# A helical minibinder against a putative quinol monooxygenase

## The site

This site asks a binder to settle on a surface crowded with carboxylates, which are costly to strip of water and repel any acid placed nearby. It belongs to a putative quinol monooxygenase from Actinomycetes, and consists of an acidic helical stretch beside a strand.

Target sequence: MASISPAQPGKVIRFTAKPGRGDELFALCADASARSSAVDRSIISRSEDDPDTMWAMEWFISDEALAAQDADPSWDAVHEEIGALVTDYESVNVRAVYSHL

Starting design, a minibinder of 77 residues: SRMNAAADLGSIGRLVDRAAKHLAAGEYEAFDDLARFILFRLADALPYPIDDPELNGIHVRIHDRAEALIRQEKRER

A model of the two together, with the target as the first chain:
């Protein structure tokens, strides 16, 4: 078996902010990602055609780290803040199988 | 994985409790925003698509939980 990184758990998330609230949502999500000890790598991008829509791509240290963060109620307030800013949200669980970083 | 699914549903359950507190306090805009977000999170966490009757049923259950919390809080005062 080739020596490559284990398949890291990740999430690909699309957010649509309330009209004109894209900057607020971006700042909140970037701050939350930066504070997370479970997130290994994170890229948050904004749609070029709609500044209120953004895509977050996050890869977690492990399944256990992600589960521990989800179990930690200290994140509930920021999840509610995100919810107050969005009109749409979709998250897909993924596994990293190749990266060129 | 089963570990991540269980933890995710636990996280969602805590958001339900927060939504119920908003409703009990008459904070209807905060309740509506959080309830909508809870439904997005449930749609991602469940292994099957949620249709409109099921979404409405979830919303009703959140409302019923809020009423139960109000009744319990009044008895404990």
């Amino acid at each position: 078996m080739a020596s490559i990184s284990p398949a890291q758990p990740g999430k690909v998330i699309r957010f649509t902010a309330k009209p004109g609230r894209g900057d607020e949502l971006f700042a909140l999500c970037a701050d939350a990602s930066a504070r997370s000890s479970a997130v290994d790598r994170s890229i948050i991008s904004r749609s070029e055609d709609d500044p209120d829509t953004m895509w977050a791509m996050e890869w977690f240290i492990s399944d256990e780290a992600l589960a521990a963060q989800d179990a930690d109620p200290s994140w509930d307030a920021v999840h509610e803040e995100i919810g107050a800013l969005v009109t749409d949200y979709e998250s897909v669980n993924v596994r990293a199988v190749y990266s060129h970083l | 994985s089963r570990m991540n699914a269980a933890a995710d549903l636990g996280s969602i359950g805590r958001l339900v409790d927060r939504a119920a507190k908003h409703l009990a306090a008459g904070e209807y805009e905060a309740f509506d925003d959080l309830a909508r977000f809870i439904l997005f999170r449930l749609a991602d966490a469940l292994p099957y698509p949620i249709d409109d009757p099921e979404l409405n049923g979830i919303h009703v259950r959140i409302h019923d939980r809020a009423e139960a919390l109000i009744r319990q809080e009044k008895r404990e005062r």

The binder's first helix follows the target from Asp63 to Glu80, and its second reaches the target strand around Tyr89. All structures and outcomes here are computed predictions, with no binding measured. Each mutant is made from the best design so far and compared with it.

## The first helix and the loop after it

The first mutation is glycine 26 to lysine, in a binder loop with no lasting contact with the target. By the model, this mutant is less likely to bind, so glycine stays. The lysine finds no partner, and binder Leu15 loses its contact with target His79. The loop may need a backbone shape that comes more easily to glycine.

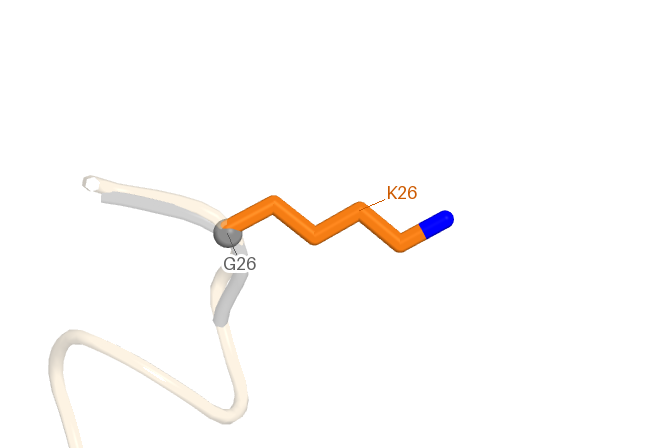
Glycine 26 to lysine, with the old residue in gray and the new in orange; target residues, blue in the close-ups, are too distant to appear here. Only one of the repeated predictions is pictured each time, with dashes for its possible hydrogen bonds; some don't hold up in repeat predictions, and the text doesn't count them.

Serine 11 to alanine alters a first-helix residue that only grazes target Asp70, Asp76 and His79. The model finds the mutant far more likely to bind, and it becomes the best design so far. Ala11 just brushes target Asp70, and binder Leu15 again parts from target His79. No new contact explains the gain, but it may come from removing a hydroxyl that was partly shielded from water without a good hydrogen bond in return.

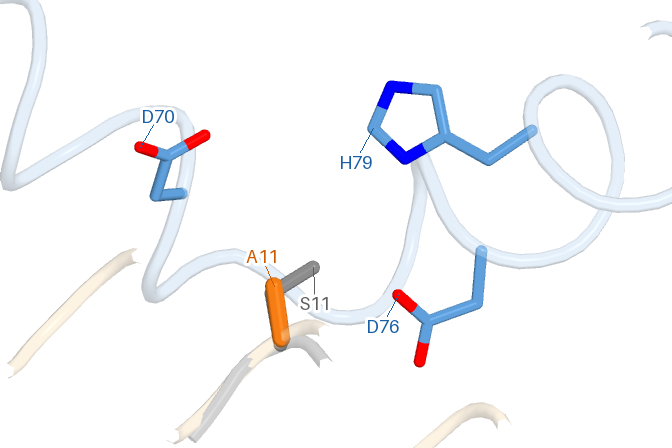
Serine 11 to alanine, with target Asp70, Asp76 and His79.

With Ala11 carried forward, methionine 3 to glutamate replaces a side chain resting against target Glu64 and Ala67. Binding is predicted to be less likely. Glu3 still touches Ala67 but brings a negative charge close to Glu64, so repulsion probably replaces useful packing.

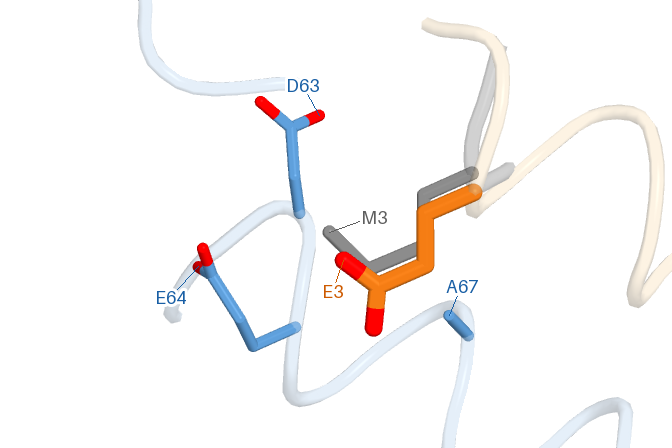
Methionine 3 to glutamate, with target Asp63, Glu64 and Ala67.

Arginine 14 to glutamate reverses a charge midway along the helix. The arginine lies against target Pro73 and Asp76, forms a salt bridge with Asp76 and hydrogen-bonds to the backbone of Asp70. This mutant is far less likely to bind, by the model, which cannot place it reliably on the target. Glutamate presumably fails both as a partner for the acid and as a donor to the backbone.

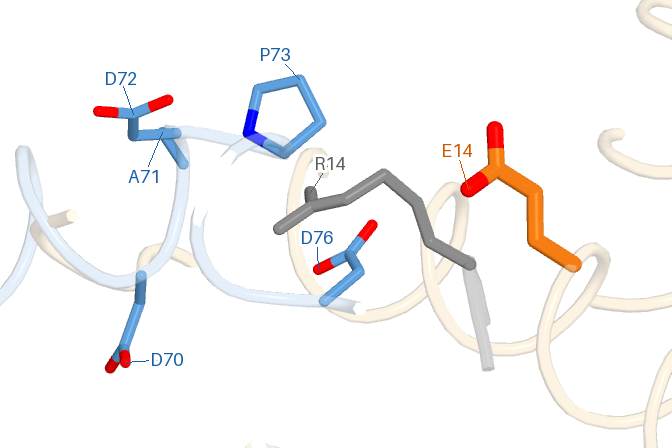
Arginine 14 to glutamate, laid onto the earlier design's pose, with target Asp70, Pro73 and Asp76.

One turn along, arginine 18 to valine changes a residue that leans on target Asp76 and pairs with target Glu80. The predicted chance of binding falls steeply, and no dependable bound arrangement emerges. Valine is too short and nonpolar to replace the salt bridge, and its branching near the backbone may also weaken the helix.

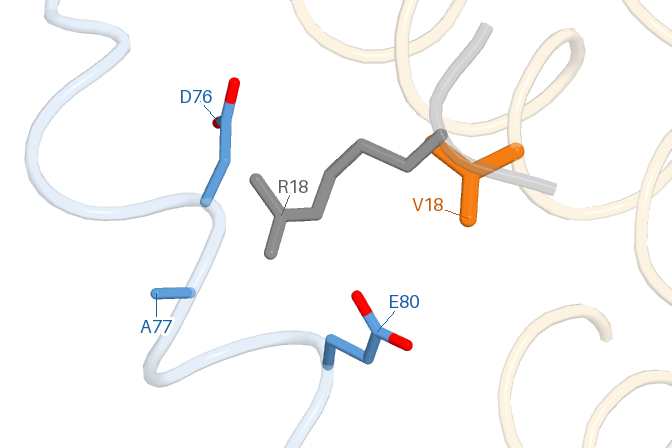
Arginine 18 to valine, superimposed on the earlier design's pose, with target Asp76, Ala77 and Glu80.

## The second helix's aromatic rings and the amino-terminal tip

Phenylalanine 37 to arginine exchanges a ring that sits against target His79, Gly83 and Tyr89. The model makes this mutant far less likely to bind and leaves its placement uncertain. Glycine's lack of a side chain leaves room for a flat ring to approach the target helix, and a charged group is probably costly to bury there, however acidic the surroundings.

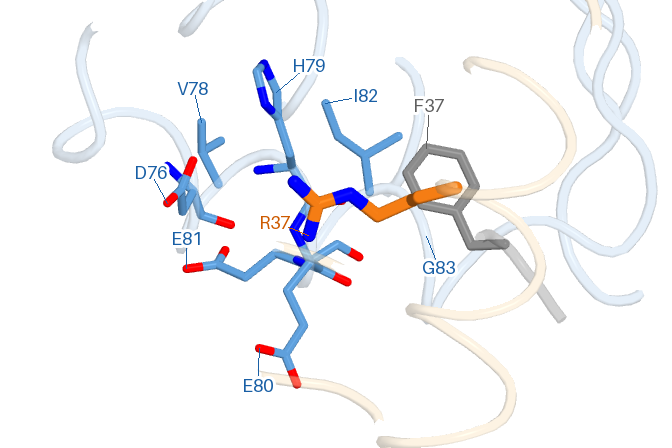
Phenylalanine 37 to arginine, laid onto the earlier design's pose, with target residues including His79, Glu80, Ile82 and Gly83.

Methionine 3 to arginine puts a positive charge where methionine meets target Glu64 and Ala67. Binding becomes much less likely in the prediction. Arg3 forms a salt bridge with target Asp63 but comes near target Arg95 and gives up the methionine's packing. Binder Asn4 also loses its hold on Asp63, while binder Arg18 gains contact with target Ala77. An ion pair beside a like charge appears to be a poor exchange for nonpolar contact.

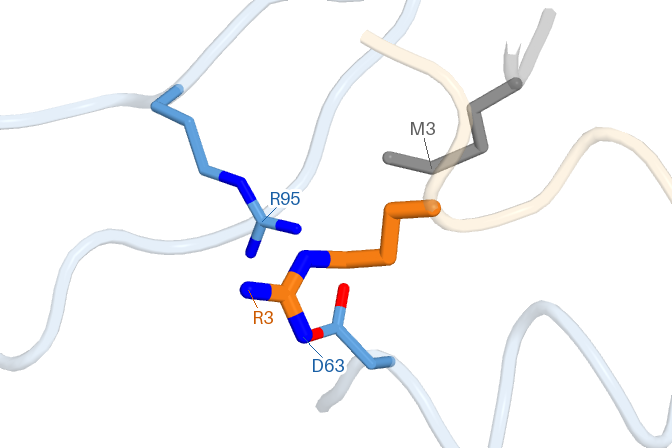
Methionine 3 to arginine, with the old binder laid onto the new pose beside target Asp63 and Arg95.

Phenylalanine 40 to tyrosine adds a hydroxyl to the ring covering target Thr87, Asp88 and Tyr89. According to the model, the mutant is less likely to bind. Tyr40 keeps that packing and adds a hydrogen bond to the backbone of Thr87, so the contacts do not explain the decline. The bond may not repay the cost of taking the hydroxyl out of water.

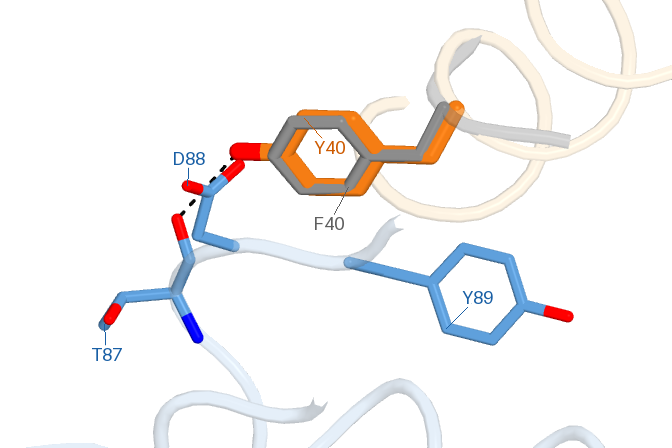
Phenylalanine 40 to tyrosine, with target Thr87, Asp88 and Tyr89.

Methionine 3 to asparagine places a short, neutral amide at the contact with target Glu64 and Ala67. The result is far less likely to bind, by the model. Asn3 has no persistent contact with the target, and binder Asn4 stops packing against target Asp63. Position 3 seems to need nonpolar reach: glutamate, the only replacement to keep touching Ala67, does the least harm.

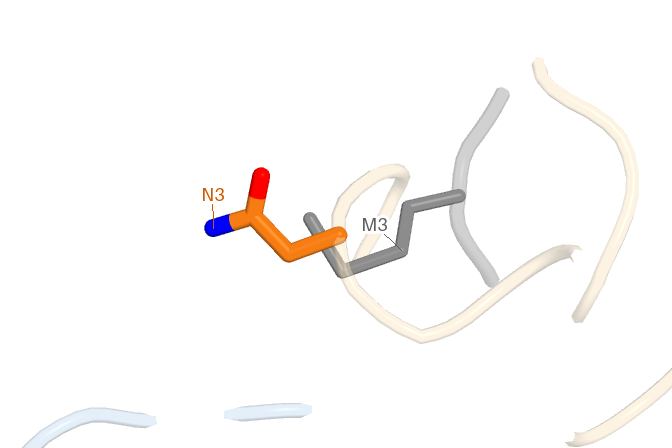
Methionine 3 to asparagine, with the old binder laid onto the new pose and no target residue near enough to draw.

## Around target Glu80 and Asp70, and the binder's third helix

Histidine 22 to asparagine replaces a first-helix ring that both lies against target Glu80 and hydrogen-bonds to it. The model rates binding as far less likely. Asn22 preserves the hydrogen bond but loses the packing, which suggests that the ring's surface is the more valuable contribution.

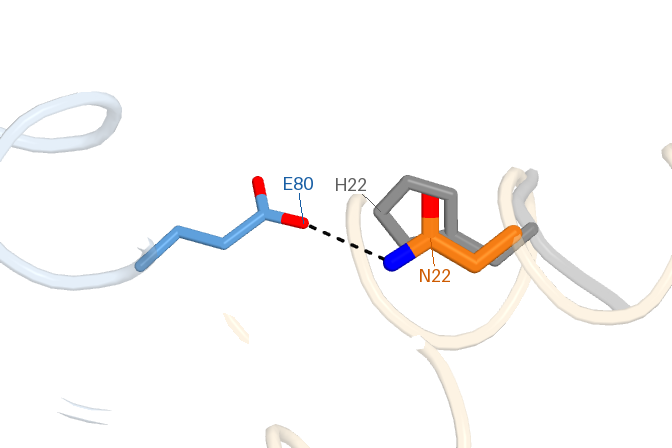
Histidine 22 to asparagine, with target Glu80.

Leucine 69 to alanine trims a third-helix residue that makes no regular contact with the target. This mutant comes out less likely to bind in the model. Ala69 does not engage the target either, so the interface offers no explanation. The leucine may help hold the binder's helices together.

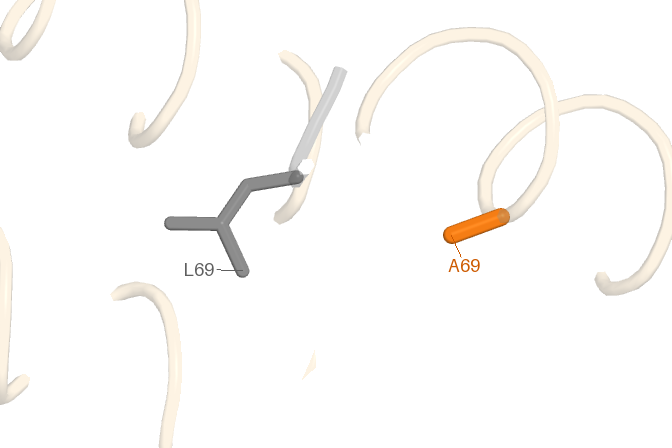
Leucine 69 to alanine, with the old binder laid onto the new pose and no target residue within drawing range.

Aspartate 8 to isoleucine removes a first-helix acid that sits near another acid, target Asp70. By the model, the mutant is far less likely to bind. Ile8 hardly reaches Asp70, and contacts shift elsewhere. Binder Ala7 meets Asp70 and binder Arg14 bonds to the backbone of target Ala71, while binder Asn4 leaves target Asp63 and binder Asp44 stops packing against target Glu90. A bulky, branched side chain may change how the helix sits, outweighing any relief from repulsion.

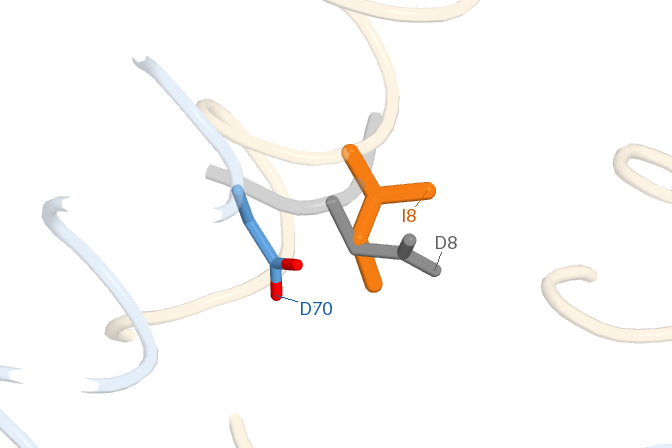
Aspartate 8 to isoleucine, with target Asp70.

Leucine 34 to valine shortens a second-helix side chain that presses on target Glu80. Predicted binding is much less likely, and the model settles on no trustworthy pose. Valine probably cannot reach the glutamate's methylene groups, and it is also less suited to a helix than leucine.

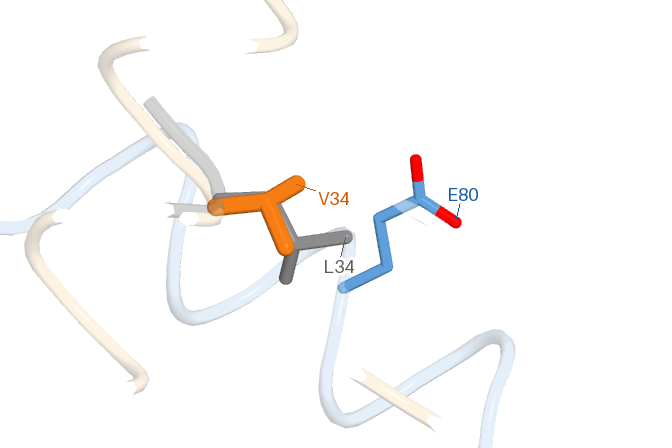
Leucine 34 to valine, with target Glu80.

Glutamate 73 to serine changes a third-helix residue with no sustained target contact. The mutant is more likely to bind, by the model, and Ser73 joins Ala11 in the best design so far. The serine also stays off the target, and the only added contact is between binder Met3 and target Asp63. That does not clearly explain the gain, although a less negative binder may suit this acidic surface.

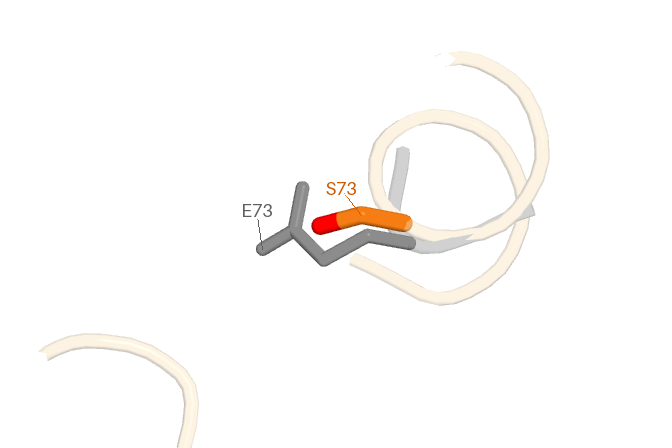
Glutamate 73 to serine, with no target residue close enough to show.

## Small and polar side chains on the binding face

Alanine 11 to glycine removes the methyl group from a residue in light contact with target Asp70. The model sees about the same likelihood of binding, and alanine is retained. Gly11 still skims Asp70, and binder Leu15 regains contact with target His79. Since glycine does about as well despite favoring helices less, alanine's advantage over serine probably lies in lacking the hydroxyl.

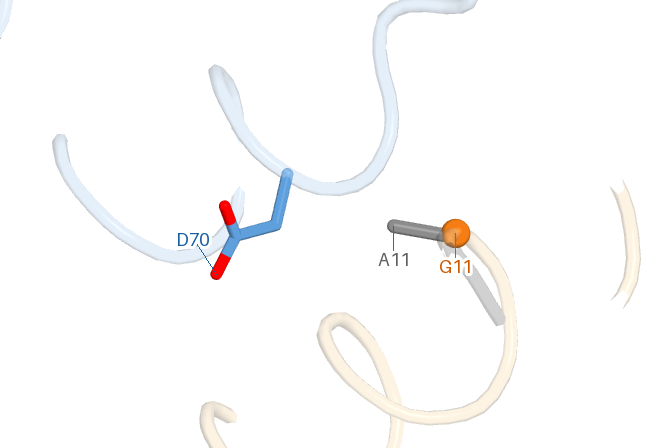
Alanine 11 to glycine, with target Asp70.

Asparagine 4 to isoleucine swaps an amide, now nestled against target Asp63 and Leu66, for a hydrocarbon. The predicted chance of binding is essentially unchanged, and the mutation is not kept. Ile4 touches the same residues, while target Asp63 gains a hydrogen bond from binder Ser1 and loses contact with binder Met3. The amide appears dispensable.

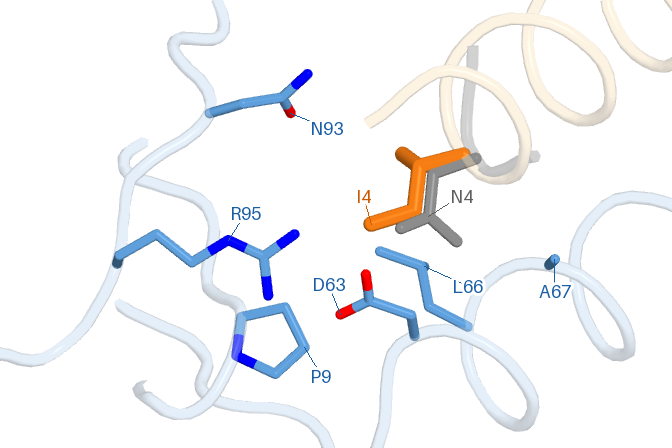
Asparagine 4 to isoleucine, with target residues including Asp63, Leu66 and Ala67.

Aspartate 33 to asparagine neutralizes a second-helix residue that forms a salt bridge with target Lys18 and rests on target Ala84. By the model, binding is about as likely as before, so aspartate stays. Asn33 hydrogen-bonds to Lys18 and still meets Ala84, and binder Leu15 gains contact with target Asp76. A neutral polar partner seems sufficient for this lysine.

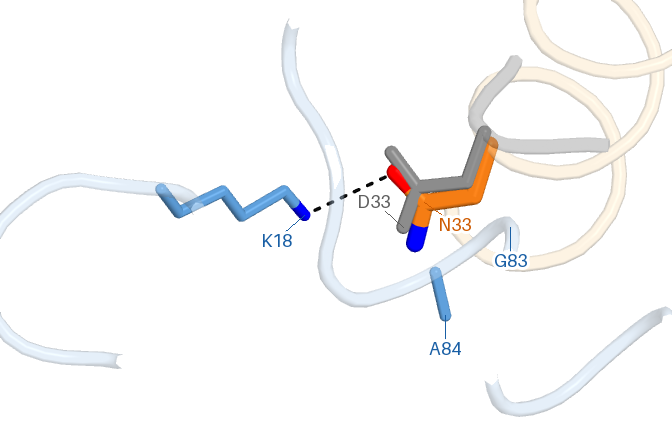
Aspartate 33 to asparagine, with target Lys18, Gly83 and Ala84.

Histidine 22 to phenylalanine puts a nonpolar ring where histidine packs against and hydrogen-bonds to target Glu80. The model finds the two designs similarly likely to bind, and histidine remains. Phe22 keeps the packing without the bond, binder Leu15 picks up target His79, and binder Phe37 adds target His79 and Ile82. Taken with the asparagine mutant, this suggests that covering Glu80 matters more here than bonding to it.

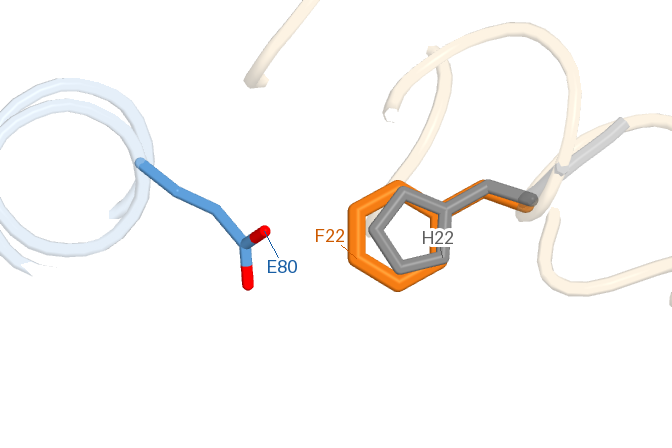
Histidine 22 to phenylalanine, with target Glu80.

Asparagine 4 to alanine cuts back the side chain lying against target Asp63 and Leu66. Binding is neither clearly more nor less likely in the model, and asparagine is kept. Ala4 makes only glancing contact with target Asp63, Leu66, Ala67 and Asp70, while binder Ser1 settles against Asp63. With both isoleucine and alanine tolerated, position 4 probably contributes little that is specific.

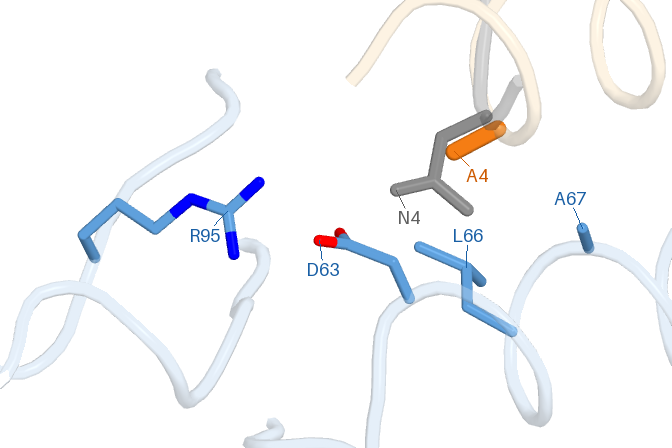
Asparagine 4 to alanine, with target Asp63, Leu66, Ala67 and Arg95.

## The whole interface

The best design overall carries serine 11 to alanine and glutamate 73 to serine. By the model, it is far more likely to bind than the starting design, and its interface is predicted with confidence.

Final sequence: SRMNAAADLGAIGRLVDRAAKHLAAGEYEAFDDLARFILFRLADALPYPIDDPELNGIHVRIHDRAEALIRQSKRER

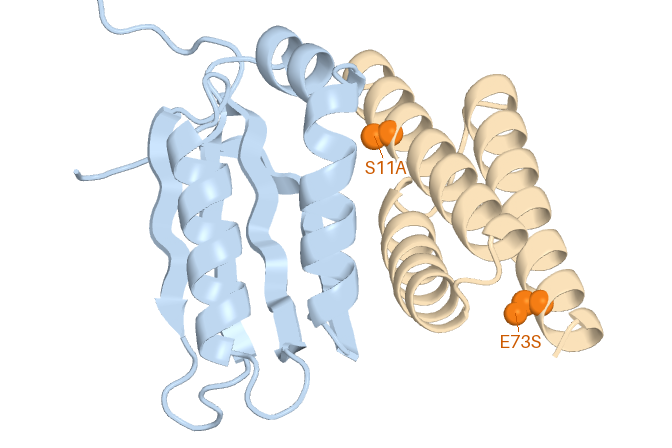
The final complex, with the target in pale blue, the binder in pale orange and the side chains that differ from the start as orange spheres.

The predictions favor arginines at binder positions 14 and 18, paired with target Asp76 and Glu80. They also favor close packing: a ring at 22 and leucine at 34 against target Glu80, phenylalanine at 37 over target Gly83 and Tyr89, and methionine at 3 on target Ala67. Along the target strand, phenylalanine is preferred to tyrosine at binder position 40. Position 11 does best small and without a hydroxyl, whereas position 4 is permissive and position 33 accepts an acid or an amide.

The changes to avoid, by the same predictions, are shortening the packing residues, putting a charge at binder position 3 or 37, and replacing binder Asp8 with a bulky residue such as isoleucine. Away from the interface, the binder is predicted to do better keeping Gly26 and Leu69 and shedding the acid at 73. Acidic as this target is, the model favors positive charge only in particular places, and a new salt bridge or hydrogen bond is not enough by itself to make binding more likely.